Target, nitrogen regulatory protein P-II: MELLVTILEENENIEDIMLEFTKLGIKGSTIIDSQGMANILSECEEFNLFSSLKLLMNDGRAQKKTILTVLKSDMVDSAIKAIKSVVKDLDAPGGGIIFTVPVGRVEGIPL

Starting nanobody (VHH), numbered sequentially along the chain: QVQLVESGGGLVQAGGSLRLSCAASGFTVSTAVNAWYRQAPGKQRELVAAIRTSGSLKYADFVKGRFTISRGNAKNTVYLQMNSLSVEDTAVYYCATSIKYPGFGYLFYWGQGTQVTVSS

Structure prediction before any mutation:
Amino acid sequence: MELLVTILEENENIEDIMLEFTKLGIKGSTIIDSQGMANILSECEEFNLFSSLKLLMNDGRAQKKTILTVLKSDMVDSAIKAIKSVVKDLDAPGGGIIFTVPVGRVEGIPL
Amino acid sequence: QVQLVESGGGLVQAGGSLRLSCAASGFTVSTAVNAWYRQAPGKQRELVAAIRTSGSLKYADFVKGRFTISRGNAKNTVYLQMNSLSVEDTAVYYCATSIKYPGFGYLFYWGQGTQVTVSS
Repeated sequence: MELLVTILEENENIEDIMLEFTKLGIKGSTIIDSQGMANILSECEEFNLFSSLKLLMNDGRAQKKTILTVLKSDMVDSAIKAIKSVVKDLDAPGGGIIFTVPVGRVEGIPL
Repeated sequence: QVQLVESGGGLVQAGGSLRLSCAASGFTVSTAVNAWYRQAPGKQRELVAAIRTSGSLKYADFVKGRFTISRGNAKNTVYLQMNSLSVEDTAVYYCATSIKYPGFGYLFYWGQGTQVTVSS
């Protein structure tokens, strides 16, 4: 079992990823609202030299979505491919990150 | 208890129409992502159509304007209107939903499927 961690910009792509995960037989995913360090610094007055720059960055919204999915190791490649089919610019600067963490023991309702 | 029950499948001549229904219980369809998938013999399951929580729609490229997904909120039912059917549309059609539980995430549910057979 592995924990698939997907960190993306806040957008409508989440539900489209859920459609792909449903197709793959994944039973569920946990979603966390999160922020990146660059976004936190952009809201700090000491880091924003001009108000107009802050307005442009705030319109882009700093919040990210972190998707947590526990799945079998043989499903990881399919899940990553599915995410990449929805998020076309994942490899672009600021696009997002996907990684896995080994899971030793799982208890409770399978996700 | 979440349940999805499909109906409306059957045998239809090419060029004909069918309306599939997915009666939902245990949740409100307007608060979830609702979708239809299909699986033809020997093929992988594929998305046909979806309606997002916003009400925005997604269709597979092969639909080409022939199918329409909708909700009947009064009956807590998801529909797939299928027009201009061809032999390639022959498959088992599955209703599915992704339900967001606040503070938790999404859980995914499937119906049992309904057979659609298009004869030439």

All structures and binding outcomes described here were computed, and none was measured experimentally.

## Variant 1: S98F

Ser98, in the binder's CDR3, formed a hydrogen bond with target Thr22. With S98F swapped in, the nanobody ended up a weaker predicted binder than the starting design. The variant could not be placed reliably on the target, so its contacts were unknown. Phenylalanine lacks the serine hydroxyl and may also have been too large for the space beside Thr22. Ser98 was retained.

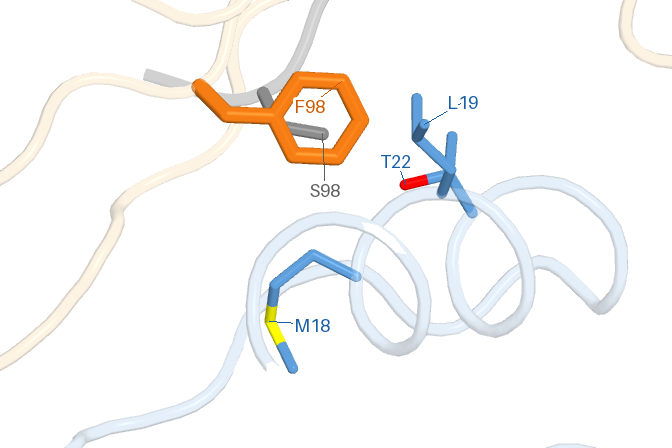
Close-up of S98F, with the old side chain in gray, the new one in orange, and target Met18, Leu19 and Thr22 in blue. Throughout, dashed lines are the polar contacts of just the one model drawn; a bond that most other predictions lack is treated as absent in the text.

## Variant 2: V33Y

Val33 in CDR1 rested against Glu15 and Leu19 of the target helix. The prediction was that V33Y would probably compromise binding. No dependable binding geometry emerged, but a plausible explanation was that a tyrosine ring could not fit where the compact valine met the helix. The substitution was dropped.

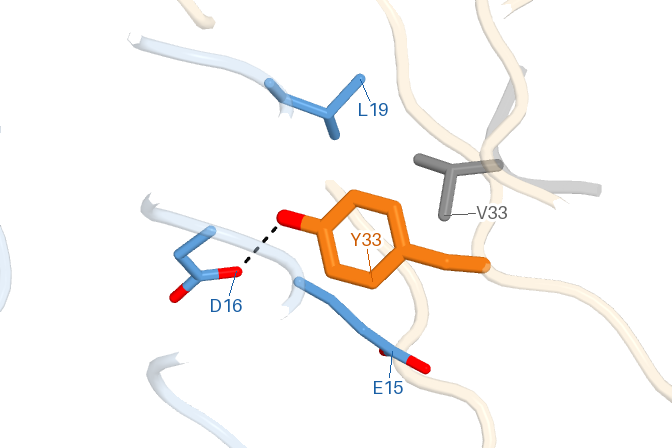
V33Y, shown with target Glu15, Asp16 and Leu19.

## Variant 3: R52H

Arg52 in CDR2 formed a salt bridge with target Asp16. Compared with the starting design, still the best so far, R52H produced looser predicted binding. The modelled complex was too uncertain for contacts to be assigned. Histidine is shorter than arginine and mostly uncharged at neutral pH, so it probably could not sustain the pairing with Asp16. Arg52 stayed.

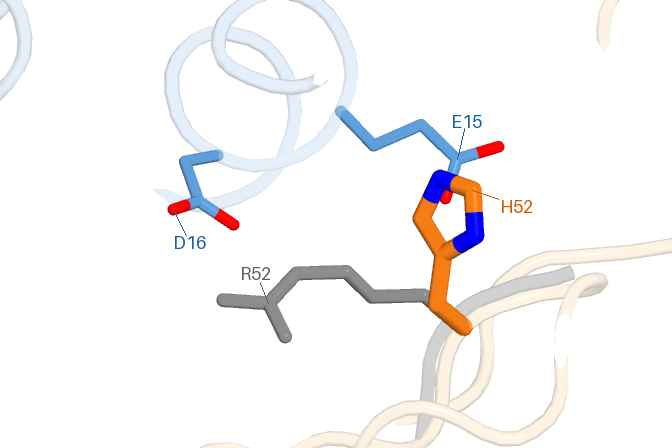
R52H superimposed on the earlier design's pose, beside target Glu15 and Asp16.

## Variant 4: Y106A

Tyr106 in CDR3 lay against target Met18 and Ile31, and its backbone was hydrogen-bonded to that of target Ser29. Y106A gave essentially no change in predicted binding.

Alanine kept the backbone bond but gave up the ring's packing. Elsewhere, binder Lys100 gained a salt bridge with target Glu15, while binder Ser98 lost its hydrogen bond to target Thr22. These changes may have roughly cancelled, so the tie did not show that the ring contributed nothing. Y106A was not carried forward.

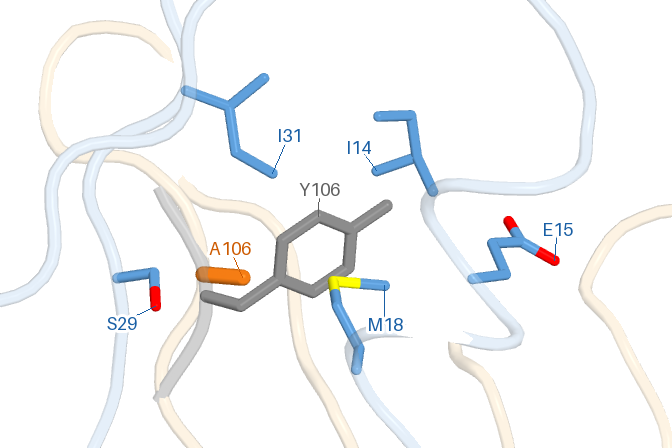
Y106A among target Ile14, Glu15, Met18, Ser29 and Ile31.

## Variant 5: Y106T

Y106T replaced the same tyrosine, with its packing against target Met18 and Ile31 and its backbone bond to Ser29. Against the best design so far, the variant was predicted to be weaker. Its position on the target was poorly defined. Since alanine had been tolerated, loss of the ring alone was an unlikely cause; threonine branches next to the backbone and may have disturbed the pairing with the target strand. Tyr106 remained.

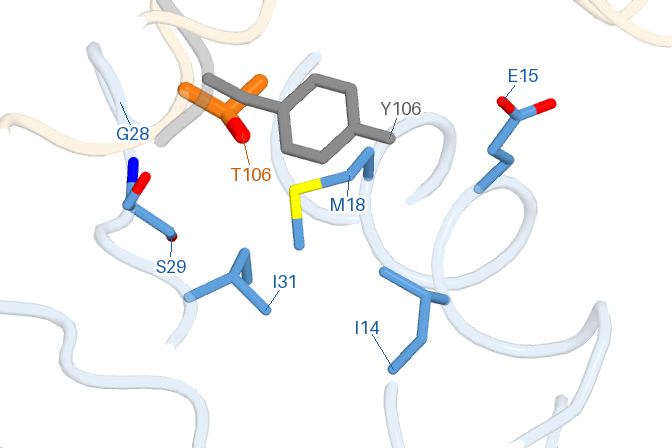
Y106T overlaid on the earlier design's pose, with target Ile14, Glu15, Met18, Gly28, Ser29 and Ile31.

## Variant 6: F104G

Phe104 in CDR3 used its backbone to form a hydrogen bond with target Thr30. Introducing F104G increased the binder's predicted affinity for the target. Gly104 bonded instead to the backbone of target Ile31, extending the main-chain pairing between CDR3 and the target strand. Glycine can adopt backbone angles that are unfavorable for other residues, which may have eased this arrangement. The variant became the best design so far.

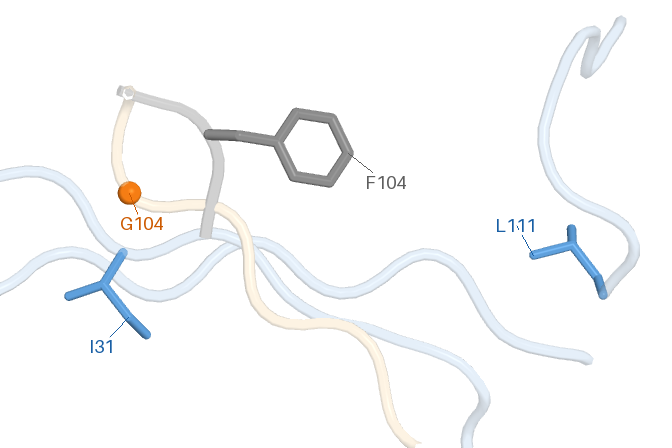
F104G next to target Ile31 and Leu111.

## Variant 7: F108A

Phe108 in CDR3 contacted target Met18, Phe21, Thr22, Ile26, Lys27 and Gly28, and shared a main-chain hydrogen bond with Lys27. Swapping in F108A left the nanobody a stronger binder in the model.

Ala108 preserved the bond to Lys27 but packed only against Thr22, and a salt bridge between binder Lys58 and target Asp16 disappeared. These losses did not explain the improvement. One possibility was that the ring had been crowded between the target's helix and strand, and that a methyl group let the loop settle more comfortably. F108A was carried forward with F104G.

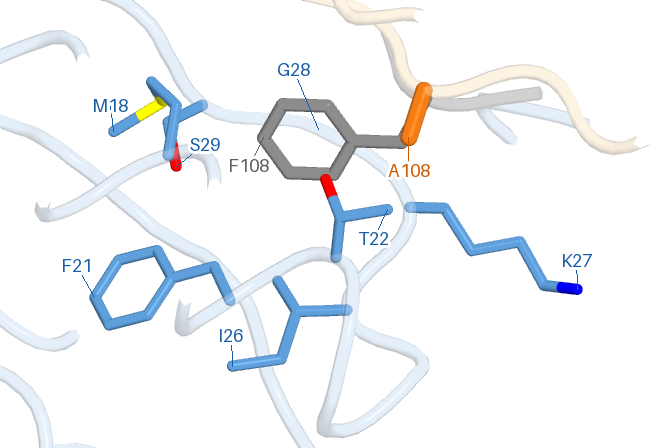
F108A with target Met18, Phe21, Thr22, Ile26, Lys27, Gly28 and Ser29.

## Variant 8: G104Y

Binder Gly104 was paired with the backbone of target Ile31. The calculation indicated that G104Y would probably leave binding about as it was.

Tyr104 lost that bond and leaned on target Leu111, while binder Tyr106 gained packing and a hydrogen bond with target Glu15. The new contacts may have compensated for the lost pairing. The tolerance of tyrosine also suggested that the earlier gain from F104G was not simply a matter of removing bulk. Gly104 was kept.

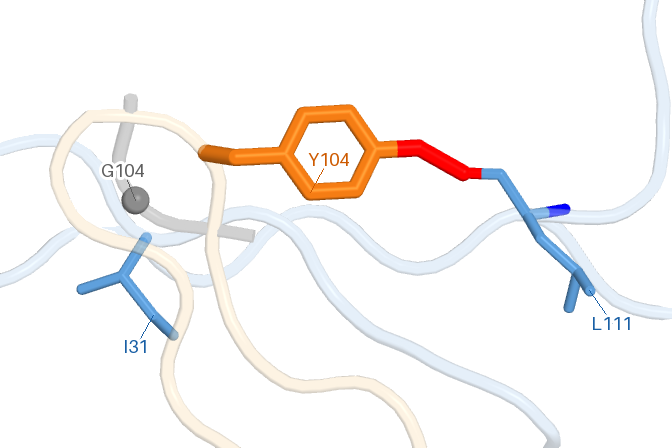
G104Y beside target Ile31 and Leu111.

## Variant 9: Y106R

In the best design so far, binder Tyr106 touched target Ile14, Met18 and Ile31 and maintained its backbone bond with Ser29. Relative to that design, R106R-side lengthening aside, the substitution Y106R produced looser computed binding.

Arg106 kept the backbone bond and the contacts with Met18 and Ile31, and added a salt bridge with target Glu15, but no longer touched Ile14. The cost of placing a charge against this largely hydrophobic patch may have exceeded the benefit of the ion pair. Tyrosine was retained.

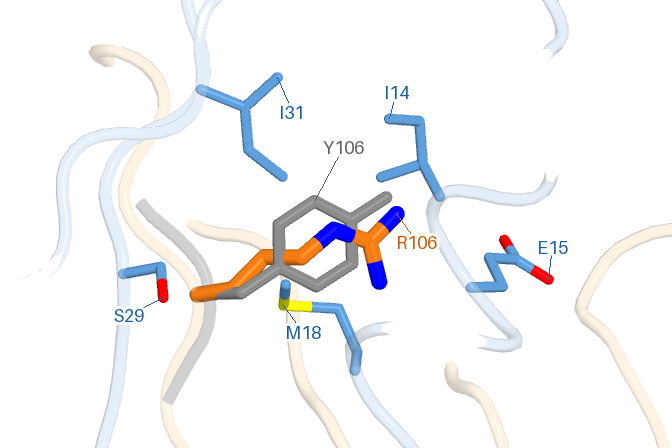
Y106R among target Ile14, Glu15, Met18, Ser29 and Ile31.

## Variant 10: A50I

Ala50 in CDR2 sat against target Leu19. A50I made for a far worse predicted binder. No trustworthy arrangement of the complex was obtained. Isoleucine is chemically a good partner for leucine, so size was the likelier problem: the larger side chain may have held the target helix away from the nanobody. Ala50 stayed.

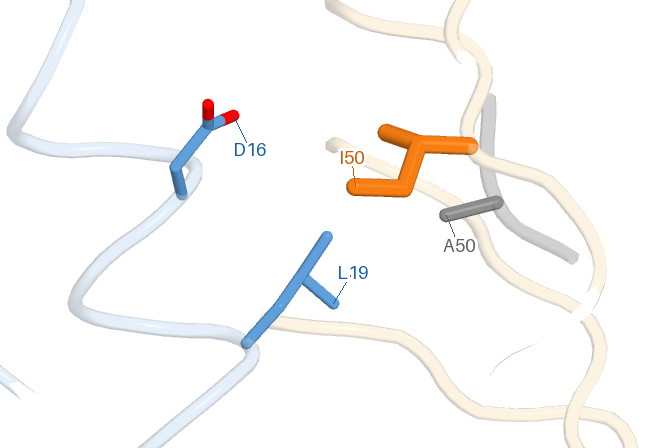
A50I facing target Asp16 and Leu19.

## Variant 11: G105T

Gly105 in CDR3 made only glancing contact with target Ser29 and Thr30. Set against the best design so far, G105T was modelled as stronger. Thr105 formed a hydrogen bond with Thr30, a likely source of the gain. Threonine also favors an extended backbone and may have steadied this part of the loop along the target strand. G105T was carried forward with F104G and F108A.

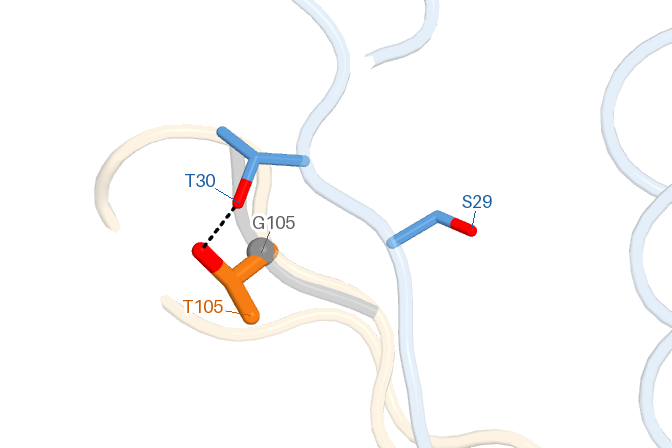
G105T alongside target Ser29 and Thr30.

## Variant 12: T105H

Binder Thr105 was hydrogen-bonded to target Thr30. Introducing T105H left the predicted affinity essentially unchanged. His105 also bonded to Thr30 and additionally packed against it. The similar performance of such different shapes suggested that the polar contact mattered more than the particular side chain supplying it. Thr105 was kept.

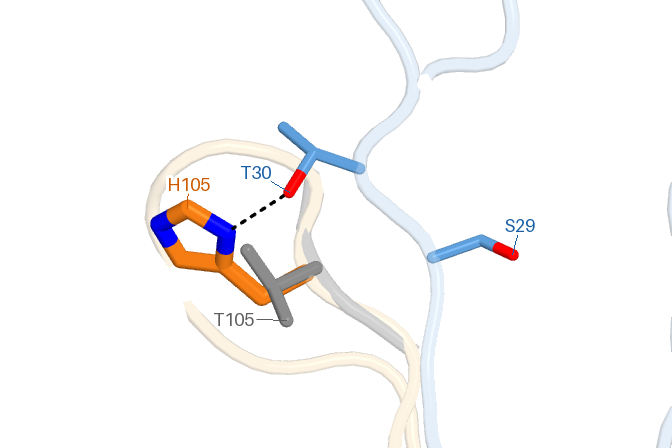
T105H alongside target Ser29 and Thr30.

## Variant 13: A50Y

The methyl group of binder Ala50 lay against target Leu19. With A50Y swapped in, the nanobody ended up a much weaker predicted binder.

Tyr50 contacted both Leu19 and Asp16 of the target and formed a hydrogen bond with the latter, but binder framework residue Tyr37 lost its packing against target Thr22. As with isoleucine, the added volume may have shifted the helix from its preferred seat, at a cost that local contacts could not repay. The substitution was discarded.

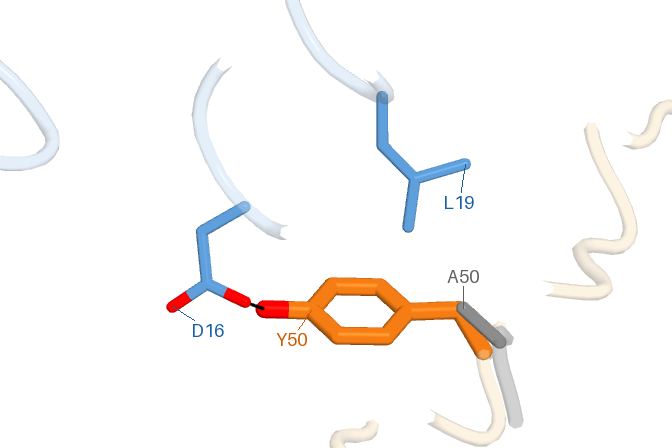
A50Y facing target Asp16 and Leu19.

## Variant 14: L107G

Leu107 in CDR3 only brushed target Lys27, Gly28 and Ile109. According to the model, L107G would probably impair binding. Gly107 remained marginally in touch with Lys27 and Gly28 but not Ile109. So small a change in contacts hardly accounted for the result. Glycine may instead have loosened the backbone between binder residues 106 and 108, both of which bonded to the target's main chain. Leu107 was retained.

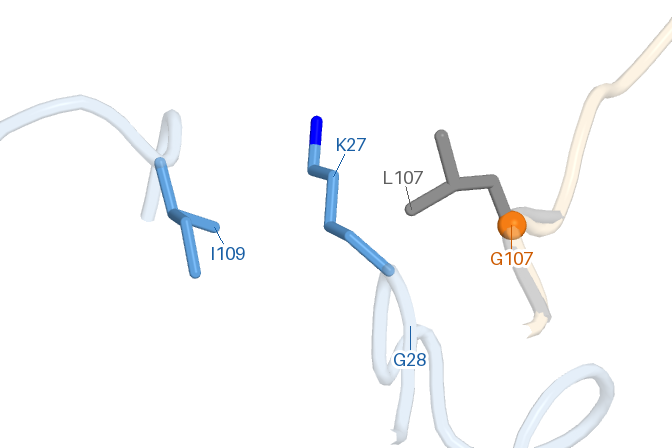
L107G near target Lys27, Gly28 and Ile109.

## Variant 15: A108E

Binder Ala108 touched target Thr22 and paired with the backbone of target Lys27. Compared with the best design so far, A108E produced far looser predicted binding.

Glu108 preserved those interactions and added a hydrogen bond to Thr22 and packing against Lys27, so the contacts alone again offered no explanation. Since alanine had also outperformed phenylalanine, the site appeared to prefer a small residue, and partly burying a carboxylate may have imposed a further penalty. Ala108 remained.

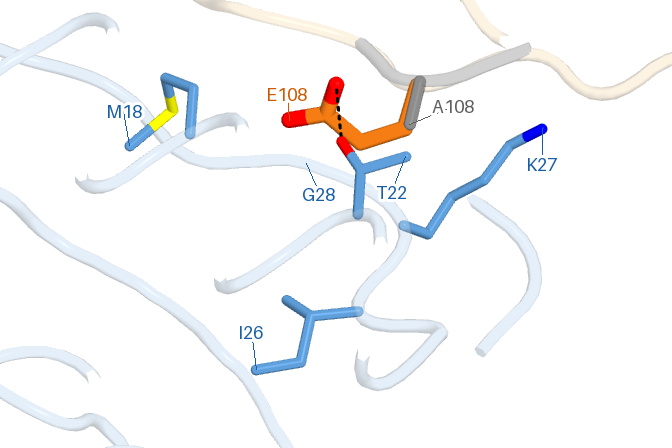
A108E with target Met18, Thr22, Ile26, Lys27 and Gly28.

## Variant 16: T53I

Thr53 in CDR2 rested against target Glu15 and formed hydrogen bonds with it through both backbone and side chain. T53I brought no appreciable change in computed binding. Ile53 kept the backbone bond and the packing, which suggested that the hydroxyl's bond contributed little, perhaps because water could readily replace it. The substitution was not adopted.

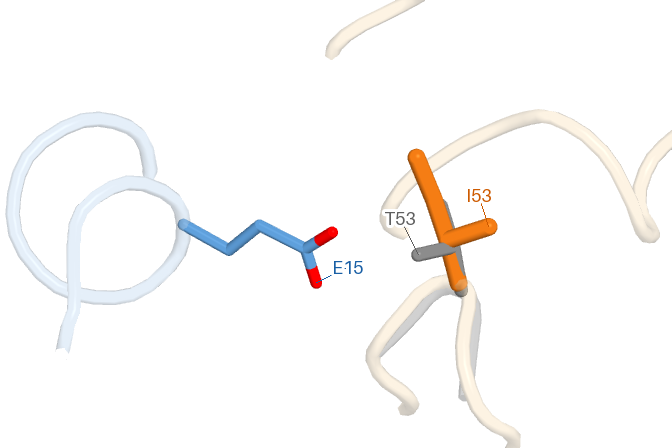
T53I next to target Glu15.

## Variant 17: L107I

Binder Leu107 lay at the fringe of target Lys27, Gly28 and Ile109. Against the best design so far, L107I was predicted to be equivalent. Ile107 grazed Lys27 and Gly28 and, like glycine, did not reach Ile109. This supported the inference that the penalty for glycine came from flexibility rather than from losing Ile109. Leu107 was kept.

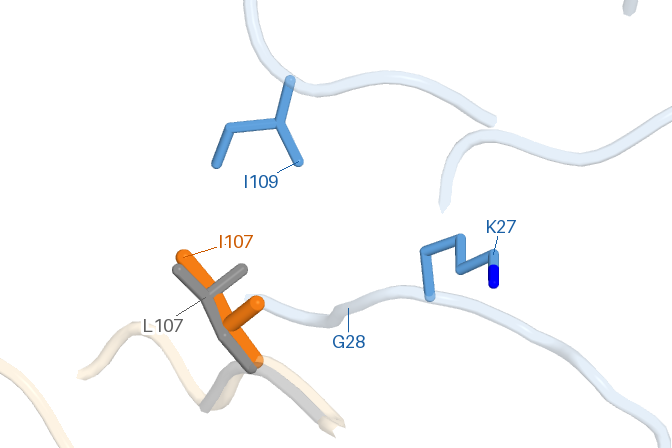
L107I near target Lys27, Gly28 and Ile109.

## The best design overall

The highest-ranked design combined F104G, G105T and F108A, all in CDR3. It was predicted to bind far better than the starting nanobody, and its interface was modelled with moderate confidence.

Final sequence: QVQLVESGGGLVQAGGSLRLSCAASGFTVSTAVNAWYRQAPGKQRELVAAIRTSGSLKYADFVKGRFTISRGNAKNTVYLQMNSLSVEDTAVYYCATSIKYPGGTYLAYWGQGTQVTVSS

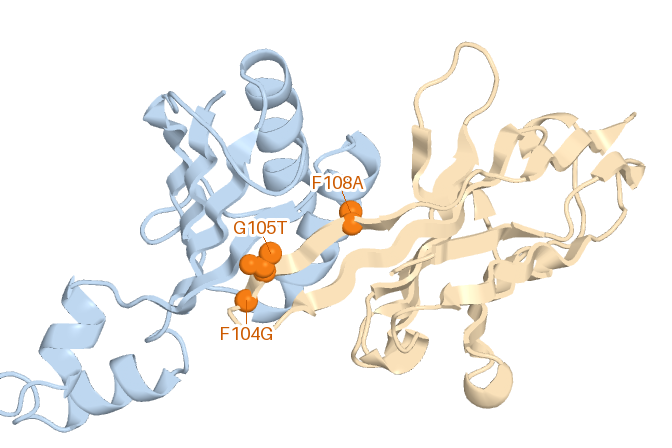
The whole final complex, with the target in pale blue, the binder in pale orange and the side chains that differ from the start as orange spheres.

## What the predictions favored

Along the target strand and adjoining loop, the predictions favored main-chain pairing by CDR3, with binder Gly104, Tyr106 and Ala108 bonded to target Ile31, Ser29 and Lys27, respectively. Glycine outperformed phenylalanine at binder position 104, although tyrosine later matched it. Position 105 benefited from threonine or histidine, each able to bond to target Thr30. Position 106 accepted tyrosine or alanine, 107 accepted leucine or isoleucine, and 108 did best with the small, uncharged alanine.

Against the target helix, the predictions favored compact nonpolar residues, binder Val33 and Ala50, around target Leu19. They also favored the long, positive Arg52 opposite target Asp16 and the small, polar Ser98 near target Thr22. Binder position 53 held target Glu15 through its backbone with either threonine or isoleucine. Framework Tyr37 and Trp110 both packed against target Thr22, and Tyr37 also engaged target Lys23 and the backbone of Leu19, but neither framework residue was varied.

The changes most disfavored by the predictions were a larger residue at binder position 50 and glutamate at 108. Also best avoided were aromatic rings at 33, 98 and 108, histidine at 52, threonine or arginine at 106, and glycine at 105 or 107. Extra contacts were an unreliable guide to predicted affinity, which appeared to depend more on side chains that fitted the available space and let the CDR3 backbone lie along the target.